# Side-chain replacements in a minibinder against RelE

The target was the bacterial addiction module toxin RelE: MKYEIITTNAFKKGLKTAKKRGKDLQKLTGIVETLAQDKQLSAKHKDHALTGNYANTRECHIEPDWLLIYERIEDQLVLILLNTGSHSDLF

The starting binder had 76 residues: EMTEEEFEREMQSFRAVFLVLFSSEGAERFFERFARELFRDPRRAKELLREYVRDDDDFQFFADMLERLAEYLRSR

Here is the predicted structure of the unmutated complex.
């Protein structure tokens, strides 16, 4: 079952920044497609739940220092792309 | 200048980002029409993009990528 993708302004800014930095955006969109199809990411992406103020929020690695922050809302079948960028950009 | 391999990668990147941002709005069908027009007439393709992409910041982002692709096509 496919999830509907919703983006945020923070994600859009991070995406545009990644493009300006010469990042391969197909890596990001490939991960997004995998998540939207309710498929598990391979282990190299280190997909895991965040805690604290980021409850129900997940992080995965597009590259070692290029992160995707997202939330999947199962009862609404929605995948929210919350942010993307380097560790320094996000934290 | 941009090589053919770089052009293909940029087109794939454009498509991928576009479909993430507009996945729920008939975006695949629009992109196929847009891509055909881009090879025929980049100025018309930009007009189509403006009609579809309403947000000014989103439009400028795609228009910048489009201009690089159009430069390649004009040089060929």
């Amino acid at each position: 079952m496919k999830y509907e993708i919703i983006t945020t302004n923070a994600f859009k800014k991070g995406l545009k920044t990644a493009k300006k930095r010469g990042k391969d955006l197909q890596k990001l969109t490939g991960i997004v497609e995998t998540l939207a199809q309710d498929k598990q990411l391979s282990a190299k992406h280190k997909d895991h739940a965040l805690t604290g103020n980021y409850a129900n929020t997940r992080e995965c690695h597009i590259e070692p220092d290029w992160l995707l922050i997202y939330e999947r809302i199962e009862d609404q079948l929605v995948l929210i792309l919350l942010n993307t960028g380097s560790h320094s950009d996000l934290f | 200048e941009m090589t053919e391999e770089e052009f293909e990668r940029e087109m794939q990147s454009f498509r991928a980002v576009f479909l993430v941002l507009f996945s729920s709005e008939g975006a695949e069908r629009f992109f196929e029409r847009f891509a055909r027009e881009l090879f025929r007439d980049p100025r018309r393709a930009k007009e189509l993009l403006r009609e579809y992409v309403r947000d000014d910041d989103d439009f400028q982002f795609f228009a910048d990528m489009l201009e690089r692709l159009a430069e390649y096509l004009r040089s060929r």

The site combined a lysine-rich helix (target Lys12, Lys13, Lys16, Lys19 and Lys20), a second helix bearing Leu25, Gln26 and Thr29, and a strand bearing Ile5 and Thr7. The binder approached it mainly through helices 1 and 4. None of these binders was made or assayed, so all structures and binding effects are predictions.

## Ser23 to Gln

Replacing Ser23 with Gln in a binder loop was predicted to be harmless, with no clear gain. Serine had only grazed target Ile5, whereas the longer glutamine packed against it. The starting design remained the running best.

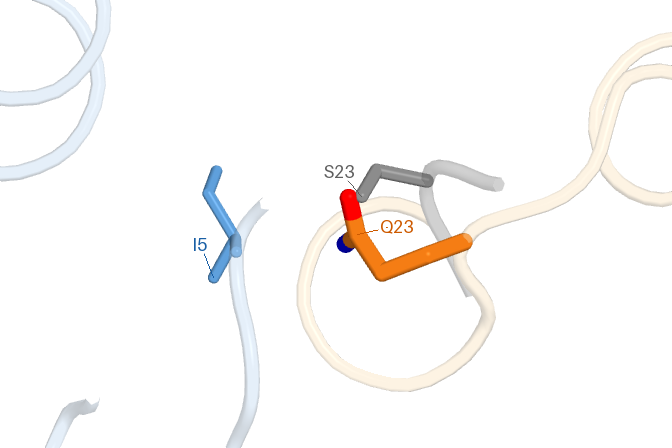
Ser23 to Gln beside target Ile5, with the old side chain gray, the new one orange and target residues blue. Throughout, dashed lines are the polar contacts of just the one model drawn; the text counts only contacts that most of the models share.

## Ala16 to Ser

Ala16 to Ser, in binder helix 1, was computed to be neutral and was not kept. Both small side chains rested against target Thr29, suggesting that a hydroxyl fitted there but added little.

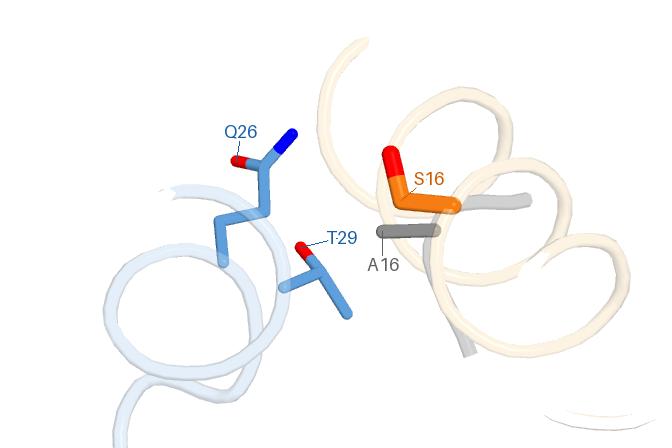
Ala16 to Ser near target Gln26 and Thr29.

## Ala16 to Gly, Val20 to Arg, Glu32 to Asp and Phe61 to Leu

This candidate combined Ala16 to Gly, Val20 to Arg, Glu32 to Asp and Phe61 to Leu, and was strongly disfavored by the calculation. Binder Ala16 and Val20 had covered target Thr29, Phe61 had lain against target Lys16 and Lys19, and Glu32 had lacked a stable contact. No reliable binding arrangement emerged. Glycine may have loosened the helix, or arginine crowded the interface, but the effects could not be separated.

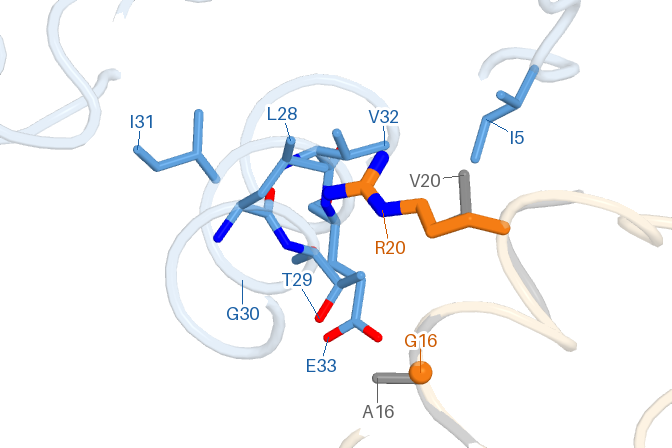
Val20 to Arg and Ala16 to Gly, superimposed on the earlier pose, near target Ile5, Thr29, Val32 and Glu33.

## Ser23 to Asp

Ser23 to Asp was neither favored nor disfavored by the calculation. Aspartate turned the loop's faint contact with target Ile5 into packing and a hydrogen bond to its backbone. The cost of stripping water from a carboxylate may have offset these gains, and the running best stood.

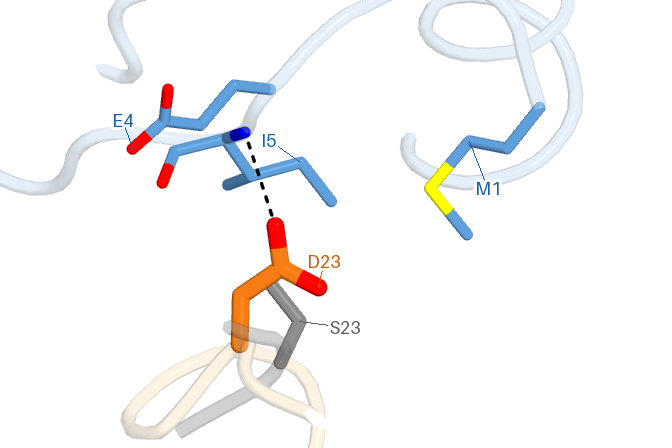
Ser23 to Asp near target Met1, Glu4 and Ile5.

## Ser13 to Tyr

Ser13 to Tyr, in binder helix 1, was predicted to destabilize the complex severely. Serine had lightly touched target Leu25 and Gln26, and the tyrosine candidate could not be placed with confidence. The aromatic ring was probably too large for the space.

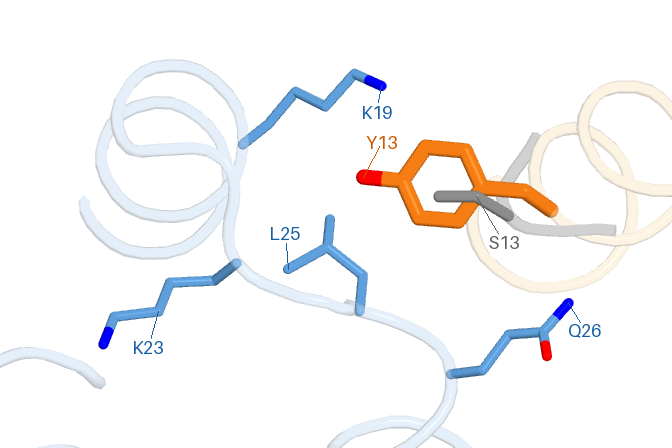
Ser13 to Tyr near target Lys19, Lys23, Leu25 and Gln26.

## Arg68 to Trp

Arg68 to Trp, in binder helix 4, was computed to be neutral and was set aside. Arginine had held a positive charge near target Lys19, while tryptophan found no lasting contact. Removing that repulsion in this way was apparently not enough.

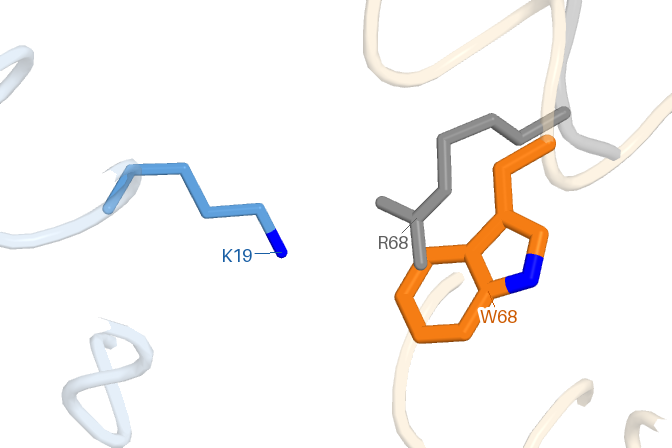
Arg68 to Trp beside target Lys19.

## Ala35 to Ser, Asp57 to Glu, Asp58 to Glu and Arg68 to Asp

Together, Ala35 to Ser, Asp57 to Glu, Asp58 to Glu and Arg68 to Asp were favored by the calculation, and all four entered the running best.

In binder helix 4, Asp58 had formed salt bridges with target Lys12 and Lys16; Glu58 kept the bridge to Lys12 and also packed against it. Position 57 shifted its glancing contact from target Lys16 to Lys12 and Lys13. Asp68 removed the like charge near target Lys19 without yet gaining a steady partner, and position 35 in helix 2 had none before or after. Longer acidic side chains and a more negative helix plausibly suited the lysines, although no single replacement could be credited.

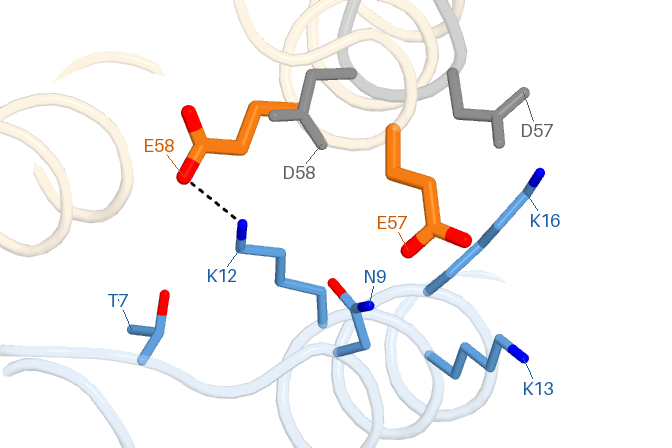
Asp58 to Glu and Asp57 to Glu near target Lys12, Lys13 and Lys16.

## Leu21 to Ile

Against the new running best, Leu21 to Ile in helix 1 was computed to be unfavorable. Leucine had packed against target Thr7, but isoleucine only brushed Thr7, Lys12 and Leu15. Binder Phe61 also lost its packing with target Lys19. Branching closer to the backbone may have disturbed the fit.

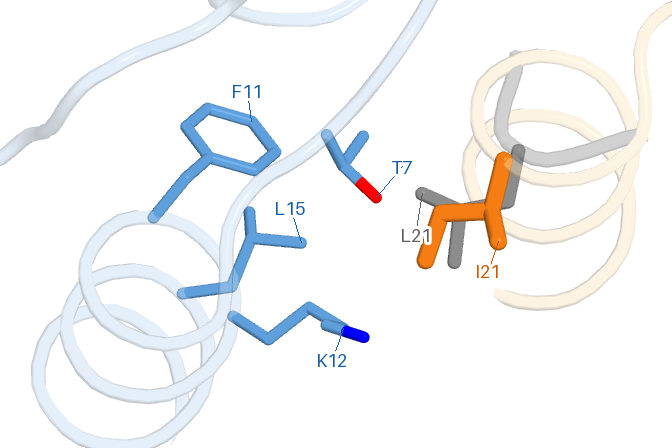
Leu21 to Ile near target Thr7, Phe11, Lys12 and Leu15.

## Val17 to Ile

Val17 to Ile, also in binder helix 1, was predicted to be very harmful. Valine had sat against target Leu25, and with isoleucine there was no dependable model of the complex. So large an effect from one extra carbon suggested a tightly confined position.

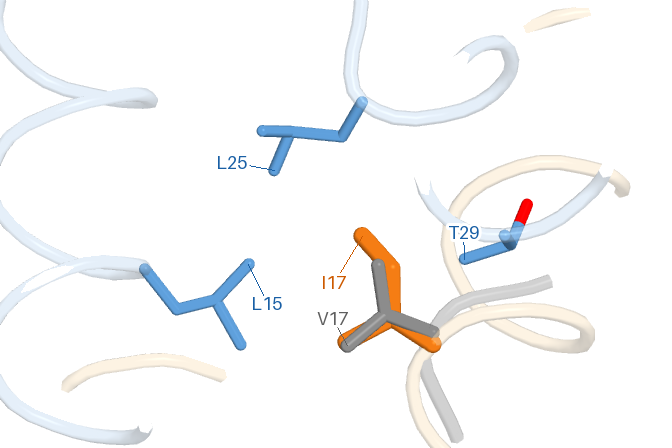
Val17 to Ile near target Leu15, Leu25 and Thr29.

## Ser23 to Gln, revisited

Ser23 to Gln, now made alongside the four retained replacements, was predicted to stabilize the complex and joined the running best. Where serine had skimmed target Ile5, glutamine packed against it and hydrogen-bonded to its backbone. Binder Phe61 also gained packing with target Leu25.

In the starting design, glutamine had lacked this hydrogen bond, and aspartate had formed one without benefit. The gain therefore seemed to depend on the surrounding interface as well as the side chain.

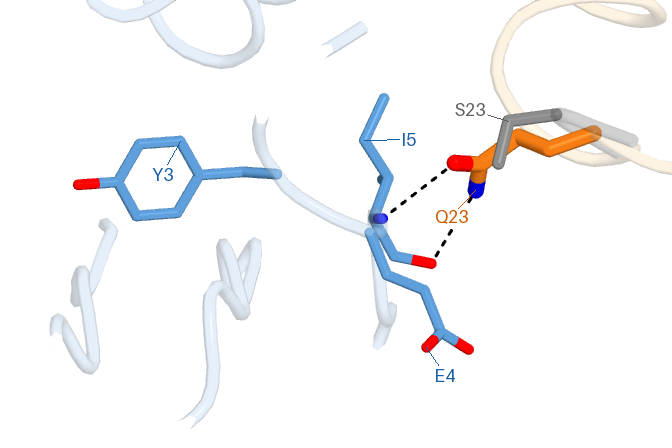
Ser23 to Gln near target Tyr3, Glu4 and Ile5.

## Ser13 to Ala

Ser13 to Ala was predicted to be harmless but offered no advantage, so serine stayed. Both residues made only marginal contact with target Gln26. Taken with the tyrosine candidate, this suggested that small size mattered more than the hydroxyl.

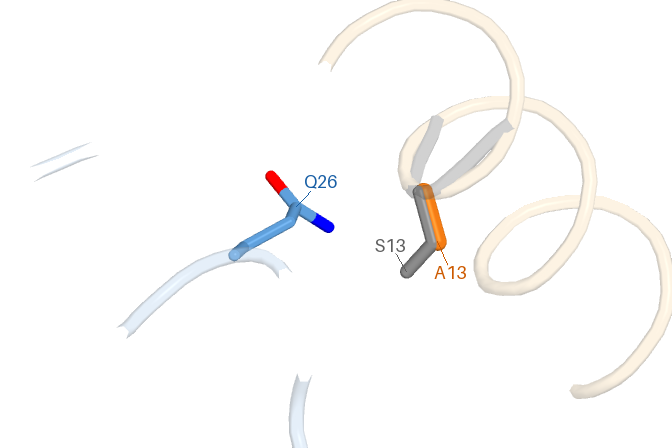
Ser13 to Ala beside target Gln26.

## Asp64 to Leu

Asp64 to Leu, in binder helix 4, was strongly favored by the calculation and gave the new running best. Aspartate had made no persistent contact, whereas leucine packed against target Lys19 and Lys20. Lysine carries four methylene groups beneath its charged tip, and leucine probably benefited from covering that nonpolar surface.

Elsewhere, binder Ser13 gained a hydrogen bond to target Gln26, binder Gln60 gained one to target Lys16, and binder Asp55 packed against target Lys12. The whole interface may have seated more closely.

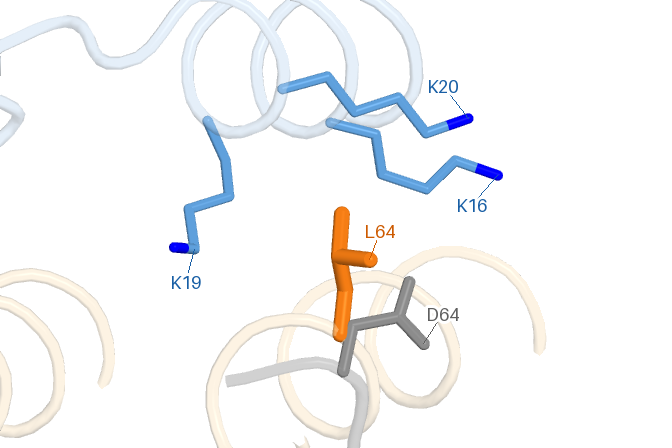
Asp64 to Leu near target Lys16, Lys19 and Lys20.

## Glu57 to Asp

The reversion of binder Glu57 to Asp was computed to be unfavorable. Both acids formed a salt bridge with target Lys16, but packing moved from target Lys12 and Lys13 to Lys12 and Lys16. Since the charge was unchanged, glutamate's extra reach was the likely advantage, and it was retained.

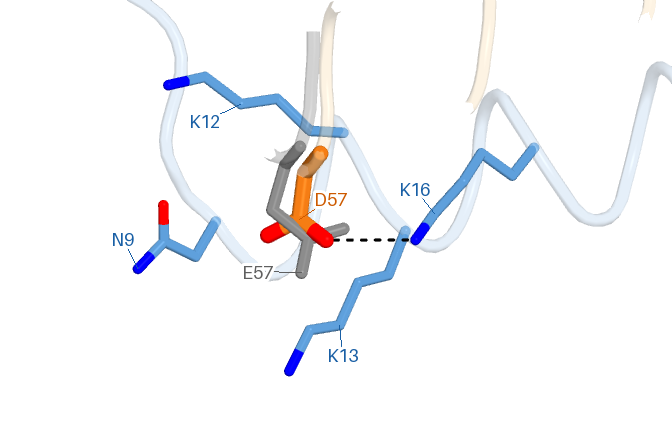
Glu57 to Asp near target Asn9, Lys12, Lys13 and Lys16.

## Gln60 to Glu

Gln60 to Glu, in binder helix 4, was predicted to leave the complex about as stable as before and was not adopted. A hydrogen bond to target Lys16 became a salt bridge. That lysine already paired with binder Glu57, so another charge may have had little to add.

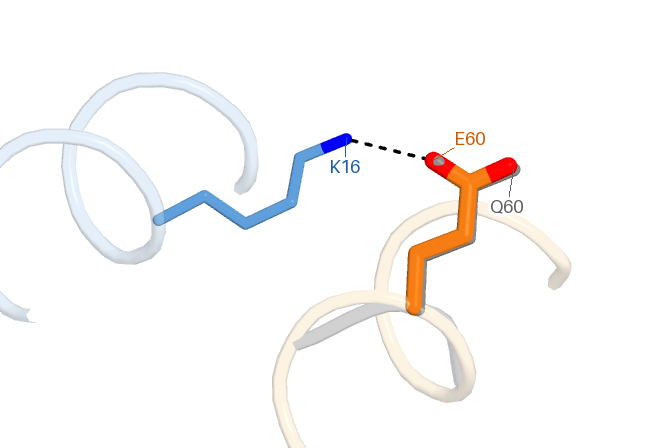
Gln60 to Glu beside target Lys16.

## Leu21 to Gly

Leu21 to Gly was predicted to destabilize the complex greatly. Leucine by then made only light contact with target Thr7 and Leu15, yet without it the binder had no reliable placement. Those contacts alone did not explain the loss; glycine may have weakened helix 1 or the binder's own core.

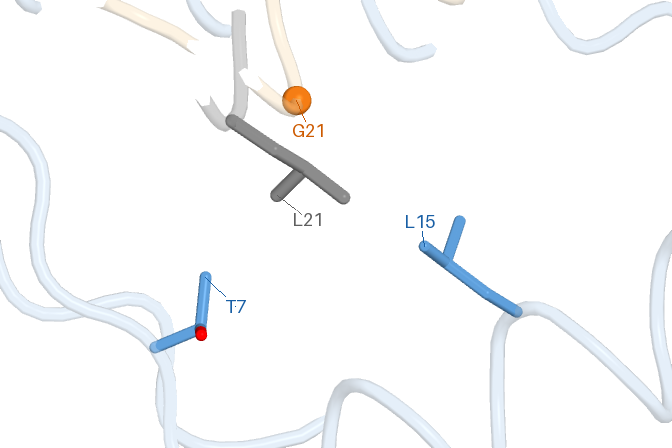
Leu21 to Gly, superimposed on the earlier pose, near target Thr7 and Leu15.

## Ala45 to Gly, Glu57 to Asp, Glu58 to Asp and Asp68 to Arg

The combination of Ala45 to Gly, Glu57 to Asp, Glu58 to Asp and Asp68 to Arg was computed to be highly unfavorable. Binder position 57 exchanged its packing and salt bridge for a backbone hydrogen bond with target Lys16. Asp58 bridged target Lys12 and Lys16 but no longer packed against Lys12. Arg68 lost the salt bridge that Asp68 had by then formed with target Lys19. Position 45, in helix 3, had no steady target contact in either form.

Binder Leu21 gained packing with target Lys12, but binder Ser13, Val17 and Asp55 lost interactions with target Gln26, Thr29 and Lys12, respectively. Only Glu57 to Asp had been examined alone, so the further loss could not be assigned.

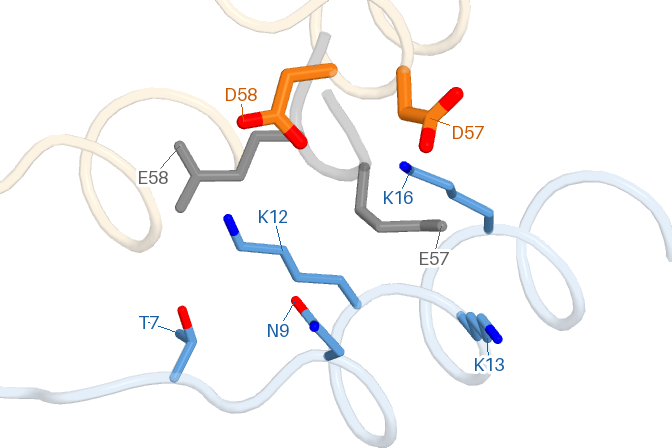
Glu57 to Asp and Glu58 to Asp near target Lys12, Lys13 and Lys16.

## The final design and what RelE wants from a binder

The best design overall was the candidate that introduced Asp64 to Leu: EMTEEEFEREMQSFRAVFLVLFQSEGAERFFERFSRELFRDPRRAKELLREYVRDDEEFQFFALMLEDLAEYLRSR

It also carried Ser23 to Gln, Ala35 to Ser, Asp57 to Glu, Asp58 to Glu and Arg68 to Asp. It was strongly favored over the start by the calculation, and its interface was modelled with confidence.

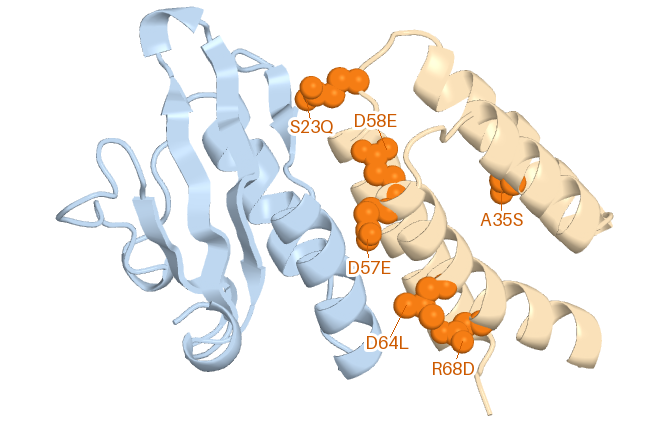
The final complex, with the target pale blue, the binder pale orange and side chains that differ from the start as orange spheres.

Along the target's lysines, the predictions favored both negative charge and nonpolar packing. Binder Asp55, Glu57 and Glu58 formed salt bridges with target Lys12 or Lys16, with glutamate preferred at 57, while binder Glu10 and Asp68 paired with target Lys19. Binder Phe61, Leu64 and Met65 covered the lysine chains and neighboring leucines, and either glutamine or glutamate served at 60.

Across the rest of the site, the predictions favored close fit: small residues at binder positions 13 and 16, valine at 17 and leucine at 21, with Val20 lying against target Ile5 and Thr29. Gln23, reaching the target's Ile5 backbone, was predicted to help in the revised interface. The changes to avoid were added bulk at 13 or 17, isoleucine or glycine at 21, and a shorter acid at 57.